# Side-chain replacements in a minibinder for a *Lentisphaera araneosa* globin domain

The target is a globin domain-containing protein from *Lentisphaera araneosa*.

Target sequence: MNEIDFNKLFNDSYEYIQNHSDEFYDCFYQHFIESSPKIGEKFTGVNLENQKLMLQQAISHTIGFFVTKTASPYILNIAKQHQNLGVSDEMYELFMTSLIFTLEKQYPHYTAECGLAWRIFMSPALELMKHINDV

Starting binder sequence: SLKKFLKRWAKKVNELIPEAKEKAKKSPNPESFYEIADMLEKFRDTMLDVVDNDTEETRKKFLDERSKFYN

Predicted structure:
């Protein structure tokens, strides 16, 4: 039986991102901001260097949430901030599209299994944020 | 509510199943993608079982299937 090692697929790619973070997040935010006029508007005047640091931390908490069904106070606070800013389900999907696009473009060992691992591991936090937004 | 969240999460997981099968068609190792699809189907089913009947047994099966992704 072939057993897929999602931890290795994710951790190797995440380590790559951490070691190339400026290049990765520059590409990510360029793609994400350009993916929709509504997203571009929300980033008008925003300091992207601060956003890169906050996103690195948010990804760590998002992955931790997959392990448990309990949302951390950090994730709940982000969801509320996004609700107040009018972040839509479509914007969360564009976030994932931009993340996978950047991984595929920059990570030399990217495989489709790696992309699926990220979609799986990120899914509970993102679906929780969408759920809170629907309140 | 836990039910509404699990229904939403199960729907997302259900969307990933055909994506894995499409990746199989383009892969030199299609067996890995069919294995991923099978894991996702079982995981989705356990989430829906909790939605339908939230018991200690259904929650345990859900947690067991979830753990297969990150062990």

Every structure and binding outcome described here is a computational prediction, not a measurement.

## Hydrophobic positions in helices 1 and 2

The first candidate combines Phe5Asn and Leu16Phe in the binder's first helix. In the parent, here the starting design, Phe5 lies against target Phe65, Pro124, Glu127, Leu128 and His131, and Leu16 meets target Arg119 and Ile120. In the prediction, the pair hurts binding, and it is dropped. Phe16 adds contacts with target Leu116 and Ser123, but Asn5 only grazes Leu128, and binder Arg8 loses its salt bridge to target Asp89. A small amide probably cannot cover the surface that the ring at position 5 did, although the two replacements are not tested separately.

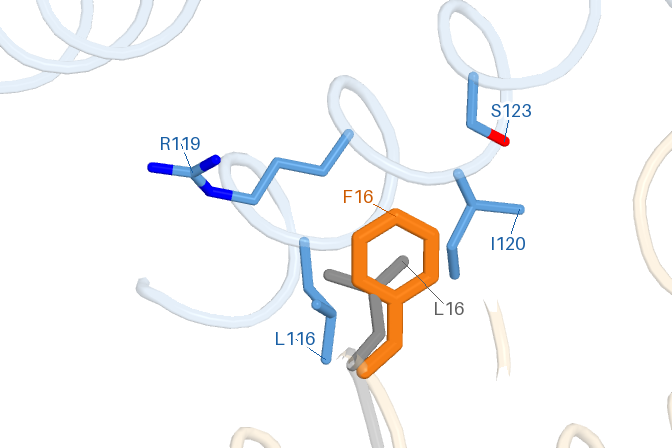
Leu16Phe beside target Leu116, Arg119, Ile120 and Ser123, with the old side chain in gray, the new one in orange and target residues in blue. These views use one predicted model apiece and draw its polar contacts as dashes; the discussion ignores those that don't recur across predictions.

Leu40Gln changes a helix 2 residue that rests on target Ile120. Its computed effect on binding is unfavorable, and the parent stays. Gln40 hardly reaches Ile120, and the salt bridge from binder Arg8 to target Asp89 again disappears. The likely cost is the exchange of a hydrocarbon contact for an amide that needs hydrogen-bond partners, which isoleucine's side chain cannot supply.

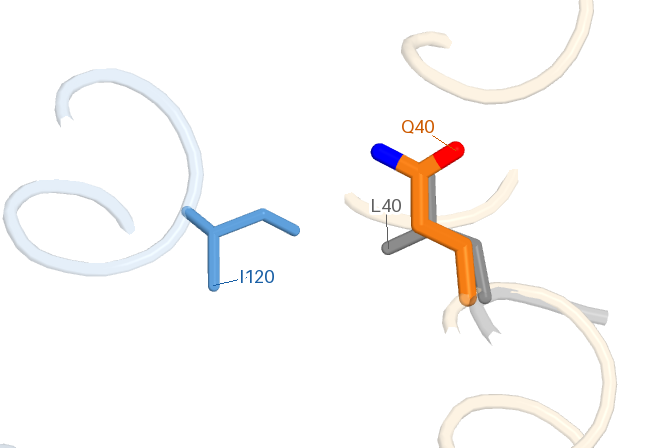
Leu40Gln with target Ile120.

## Around the target's Lys69 loop and Leu128

Leu63Asp alters a helix 3 residue that has no consistent contact with the target. With it installed, the design is predicted to be a superior binder, and it becomes the parent. Asp63 forms a salt bridge with Lys69, in a target loop. The gain plausibly comes from giving that lysine an oppositely charged partner at a position that previously contributed little to the interface.

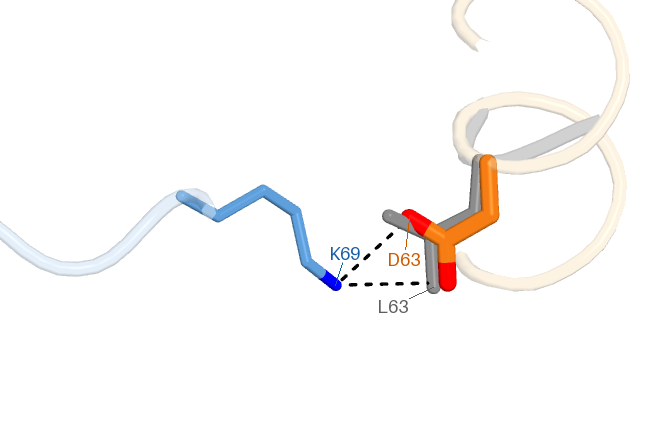
Leu63Asp with target Lys69.

The next candidate pairs Phe5Asn with Asp63Arg, replacing the ring on the target patch around Leu128 and the acid bridged to target Lys69. Together they greatly weaken the modelled interaction, and neither is kept. Asn5 only brushes target Leu128 and Val135, while Arg63 finds no lasting partner. Lost nonpolar contact and a positive charge near the lysine could both contribute, but their shares cannot be separated.

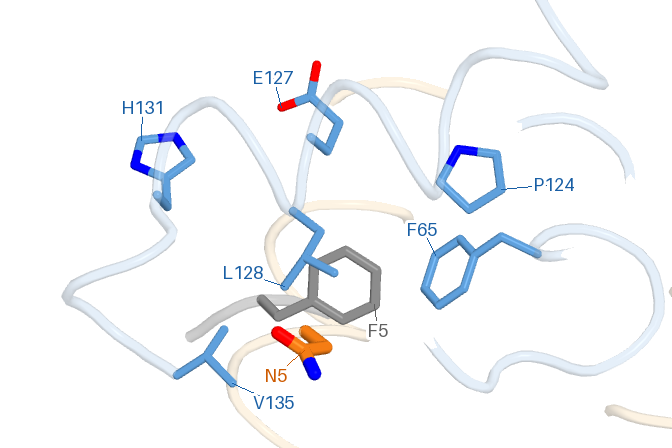
Phe5Asn with target Phe65, Pro124, Glu127, Leu128, His131 and Val135.

## Polar and aromatic positions across the binding face

Glu19Tyr replaces a helix 1 residue that touches target Leu116 and forms a salt bridge with target Arg119. The variant is predicted to be about as good a binder as the parent, which is retained. Tyr19 lies against both residues and hydrogen-bonds to Arg119, and binder Ala20 now reaches Leu116. Either these contacts offset the lost salt bridge, or the bridge is worth little to begin with.

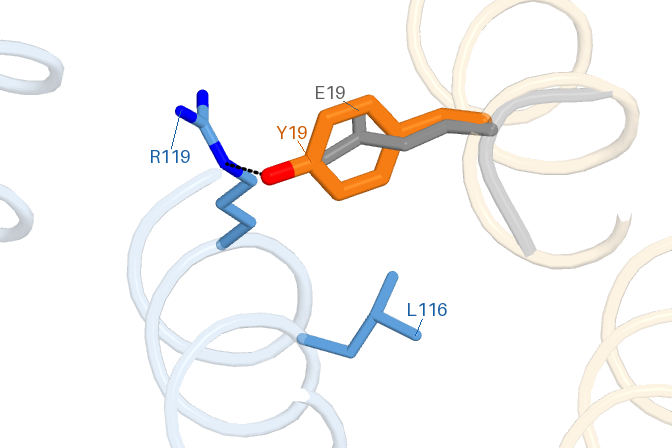
Glu19Tyr with target Leu116 and Arg119.

Glu35Asn shortens and neutralizes a helix 2 side chain that, in the current parent, touches target Ile4. Predicted affinity probably stays level with the parent's, and the replacement is not adopted. Asn35 makes only glancing contact with target Met1 and Asn2. The glutamate's charge and its contact with Ile4 therefore seem dispensable.

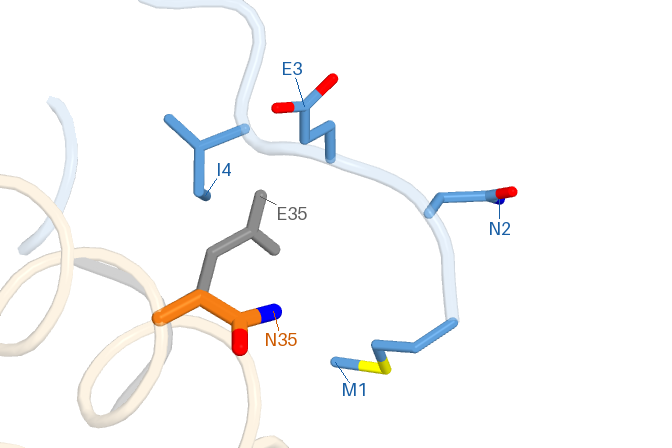
Glu35Asn with target Met1, Asn2, Glu3 and Ile4.

Trp9Tyr exchanges one aromatic residue for another in helix 1, where the tryptophan contacts target Phe66, Ser123 and Pro124 and hydrogen-bonds to Ser123. The replacement hurts computed binding severely and is discarded. Tyr9 still meets Ser123 and Pro124, but loses both the contact with Phe66 and the hydrogen bond. Aromatic character alone appears insufficient: the site probably depends on the breadth of the indole and the placement of its NH group.

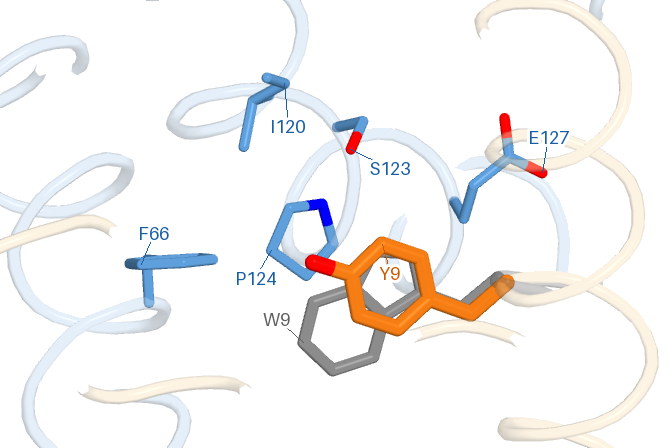
Trp9Tyr with target Phe66, Ile120, Ser123, Pro124 and Glu127.

Phe33Asn removes a helix 2 ring that covers target Ala112, Glu113 and Leu116. The predicted effect is unfavorable, so Phe33 remains. Asn33 hydrogen-bonds to Glu113 but no longer covers Ala112 or Leu116. A polar bond that must compete with water is probably poor compensation for that nonpolar surface.

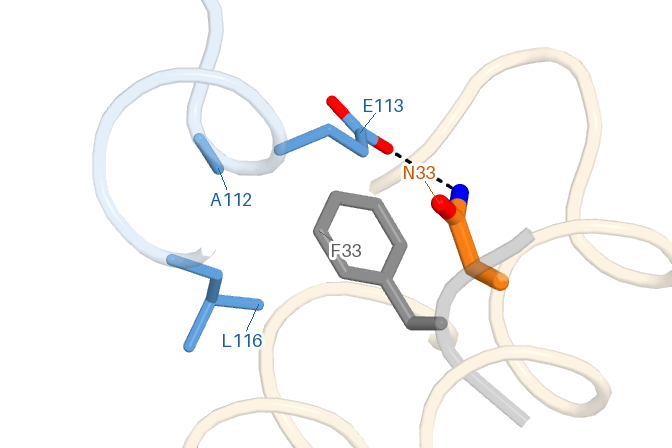
Phe33Asn with target Ala112, Glu113 and Leu116.

Ser1Asn and Phe69Trp come together at opposite ends of the binder. The backbone of Ser1 hydrogen-bonds to target His131, and Phe69, in helix 3, sits among target Phe6, Phe66, Ile120 and Phe121. With both installed, the design is expected to be an inferior binder, and the parent stands. Asn1 loses the hydrogen bond and just skims target Val135. Trp69 keeps the old neighbors apart from Phe121, and binder Phe43 gains contact with target Phe66. The larger ring may fit this hydrophobic cluster less well, though the change at position 1 could also be responsible.

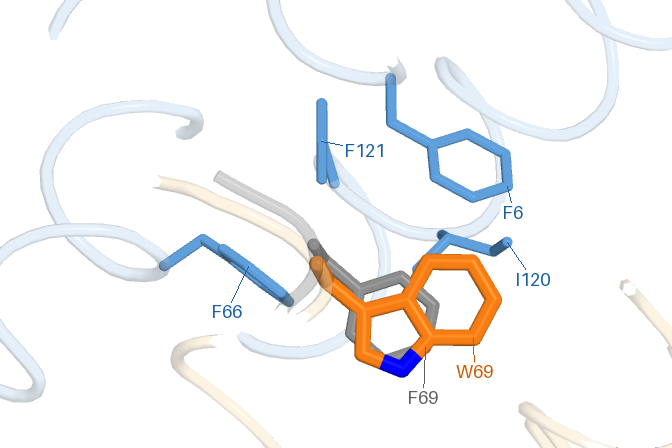
Phe69Trp with target Phe6, Phe66, Ile120 and Phe121.

Glu19Phe returns to the binder residue that touches target Leu116 and pairs with Arg119. It leaves the modelled strength of the interaction essentially unchanged and is not carried forward. Phe19 lies against both residues with neither a salt bridge nor a hydrogen bond. Its similar result to tyrosine suggests that a polar bond to Arg119 is optional.

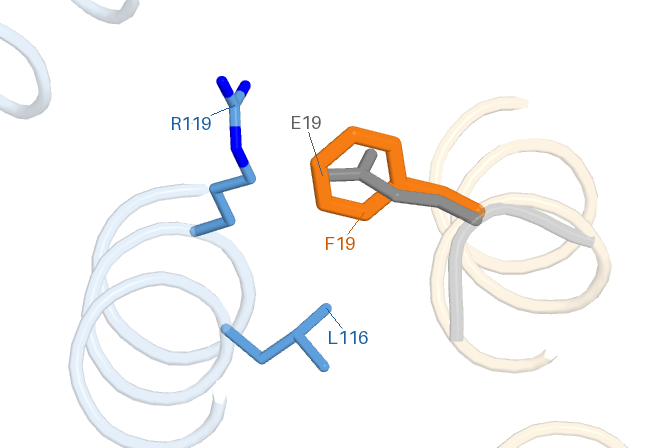
Glu19Phe with target Leu116 and Arg119.

## Helix 3 and the Phe5 patch

Arg66Ala truncates a helix 3 residue that hydrogen-bonds to the backbone of target Phe66 and Val67 and touches target Phe66 and Lys69, placing its charge near the lysine's. The variant is computed to bind about as well as the parent, which stays. Ala66 loses the hydrogen bonds and retains only faint contact with Phe66 and Lys69. Relief of the repulsion between like charges may balance those losses.

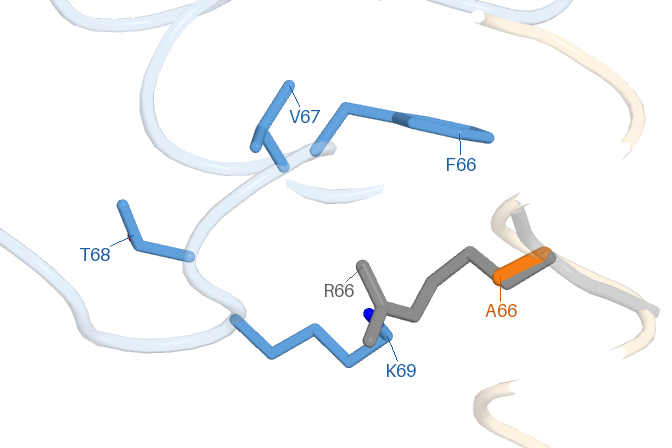
Arg66Ala with target Phe66, Val67, Thr68 and Lys69.

Phe5Leu and Phe69Gln replace two binder rings, one on the target patch around Pro124 and Leu128, the other in the cluster of target Phe6, Phe66, Ile120 and Phe121. Predicted affinity probably sinks far below the parent's, and both are rejected. The binder cannot be placed reliably on the target, so no new contacts can be described. Shrinking one hydrophobic anchor while making another polar may leave too little to hold it in position.

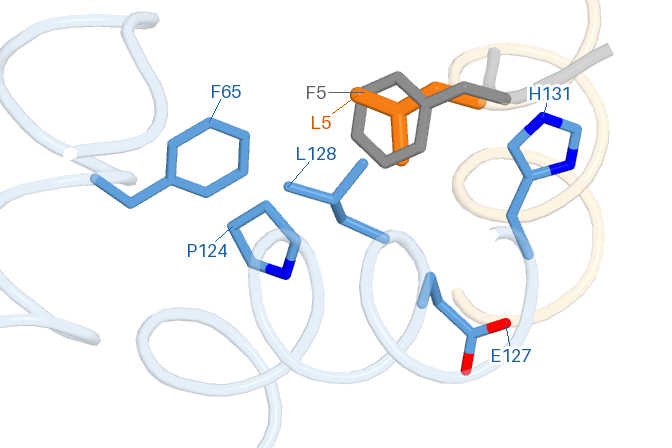
Phe5Leu with target Phe65, Pro124, Glu127, Leu128 and His131.

Another candidate joins Phe62Leu to Arg66Ala. Both original helix 3 residues touch target Lys69, and Arg66 also bonds to the nearby target backbone. The combination hurts predicted binding and is set aside. Leu62 has no persistent target contact, Ala66 has only marginal ones, and binder Phe5 loses touch with target Phe65. Because Arg66Ala alone is roughly neutral, the result points to Phe62Leu, either by itself or in combination. The ring may be useful as a surface for the lysine's aliphatic stem.

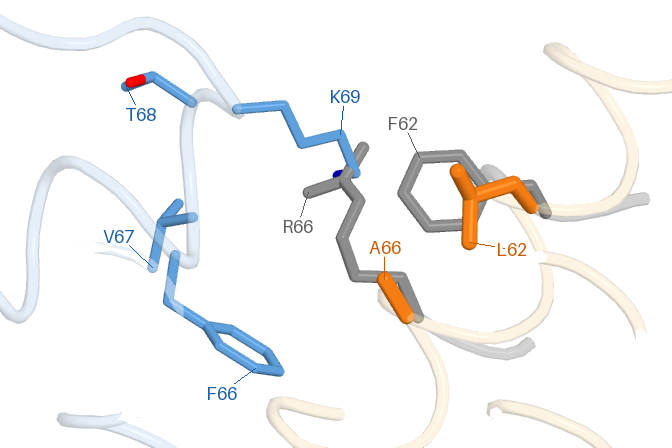
Arg66Ala and Phe62Leu with target Phe66, Val67, Thr68 and Lys69.

Phe5Leu is next paired with Phe62Met, exchanging the rings on the target's Leu128 patch and Lys69 for nonaromatic hydrophobic side chains. The modelled effect is unfavorable, and the parent is unchanged. Leu5 keeps target Glu127 and Leu128 but loses Phe65, Pro124 and His131, while Met62 makes no stable contact. Binder Trp9, Leu16 and Glu19 also shed contacts, suggesting that helix 1 sits less snugly. Hydrophobicity without a ring may be insufficient at one or both positions.

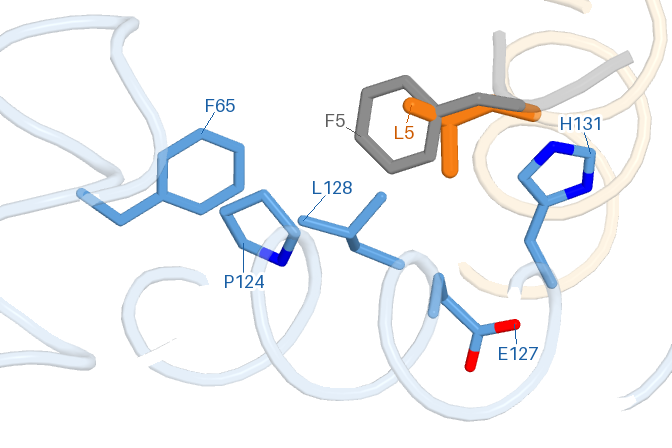
Phe5Leu with target Phe65, Pro124, Glu127, Leu128 and His131.

## Charged positions in helices 1 and 2

Glu19Gln removes the charge from the binder residue that contacts target Leu116 and bridges to Arg119. With it installed, the design is predicted to be a roughly equivalent binder, and Glu19 is retained. Gln19 only grazes Arg119, with no new contact to make up for those lost. Taken with the tyrosine and phenylalanine variants, this suggests that position 19 contributes little whichever of these residues it holds.

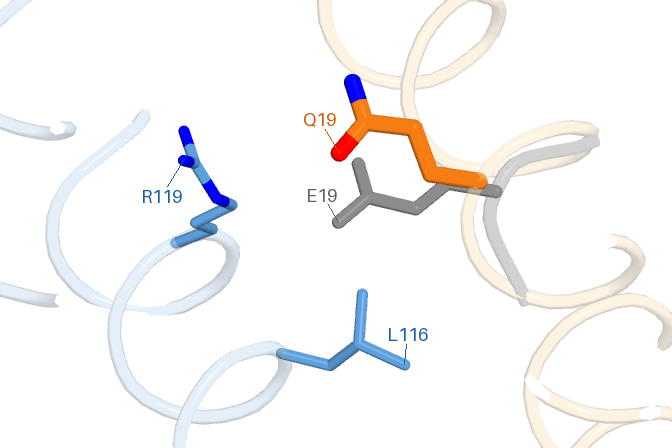
Glu19Gln with target Leu116 and Arg119.

Arg8Phe and Glu35Gln are introduced together. Arg8, in helix 1, forms salt bridges with target Asp89 and Asp134 and touches Lys130 and His131, while Glu35 touches target Ile4. The pair strengthens the predicted interaction, and this candidate becomes the parent. Phe8 gives up the salt bridges and lies against target His131, Asp134 and Val135, and binder Lys4 shifts from His131 to Val135. Gln35 hydrogen-bonds to the backbone of target Asn2 and Ile4 and touches Glu3. The ring may extend the nonpolar surface beside binder Phe5, and glutamine may offer a hydrogen-bond donor that glutamate lacks, with more reach than asparagine. Neither replacement is tested alone, so the credit belongs to the pair.

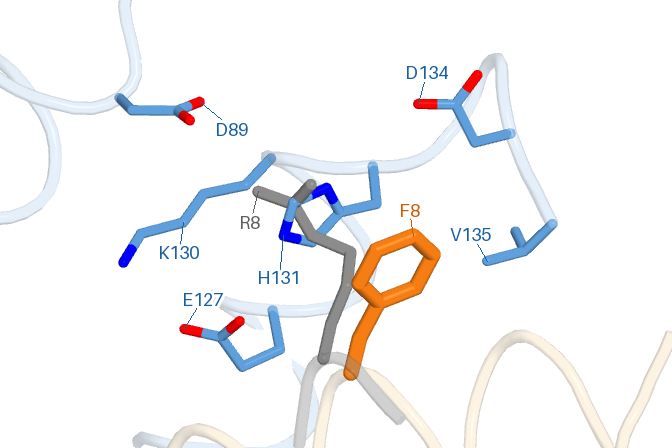
Arg8Phe with target Asp89, Glu127, Lys130, His131, Asp134 and Val135.

## The resulting interface

The best design overall carries Arg8Phe, Glu35Gln and Leu63Asp. It is predicted to bind far better than the starting design, and its interface is modelled with confidence.

Final binder sequence: SLKKFLKFWAKKVNELIPEAKEKAKKSPNPESFYQIADMLEKFRDTMLDVVDNDTEETRKKFDDERSKFYN

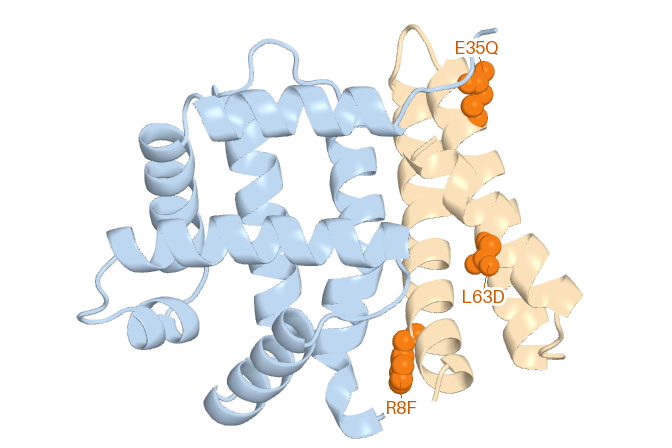
The whole final complex, with the target in pale blue, the binder in pale orange and the side chains that differ from the start as orange spheres.

The predictions favor a binder that covers this target's nonpolar surfaces with well-fitted side chains. The clearest cases are Trp9, spanning target Phe66, Ser123 and Pro124, Phe33 over target Ala112 and Leu116, and Leu40 against target Ile120. They also favor keeping Phe5 by target Leu128, Phe62 by target Lys69 and Phe69 in the cluster around target Phe6 and Phe121, although that evidence comes from paired replacements.

Around this core, the predictions favor an acid at binder position 63 to meet target Lys69, and the combination of a ring at position 8, near target Val135, with glutamine at position 35, along the target's N-terminal backbone. Binder positions 19 and 66 tolerate the replacements tried, so not every salt bridge or hydrogen bond needs preserving. The changes to avoid are polar side chains at the hydrophobic anchors, a smaller ring at position 9 and, more tentatively, a positive charge at position 63.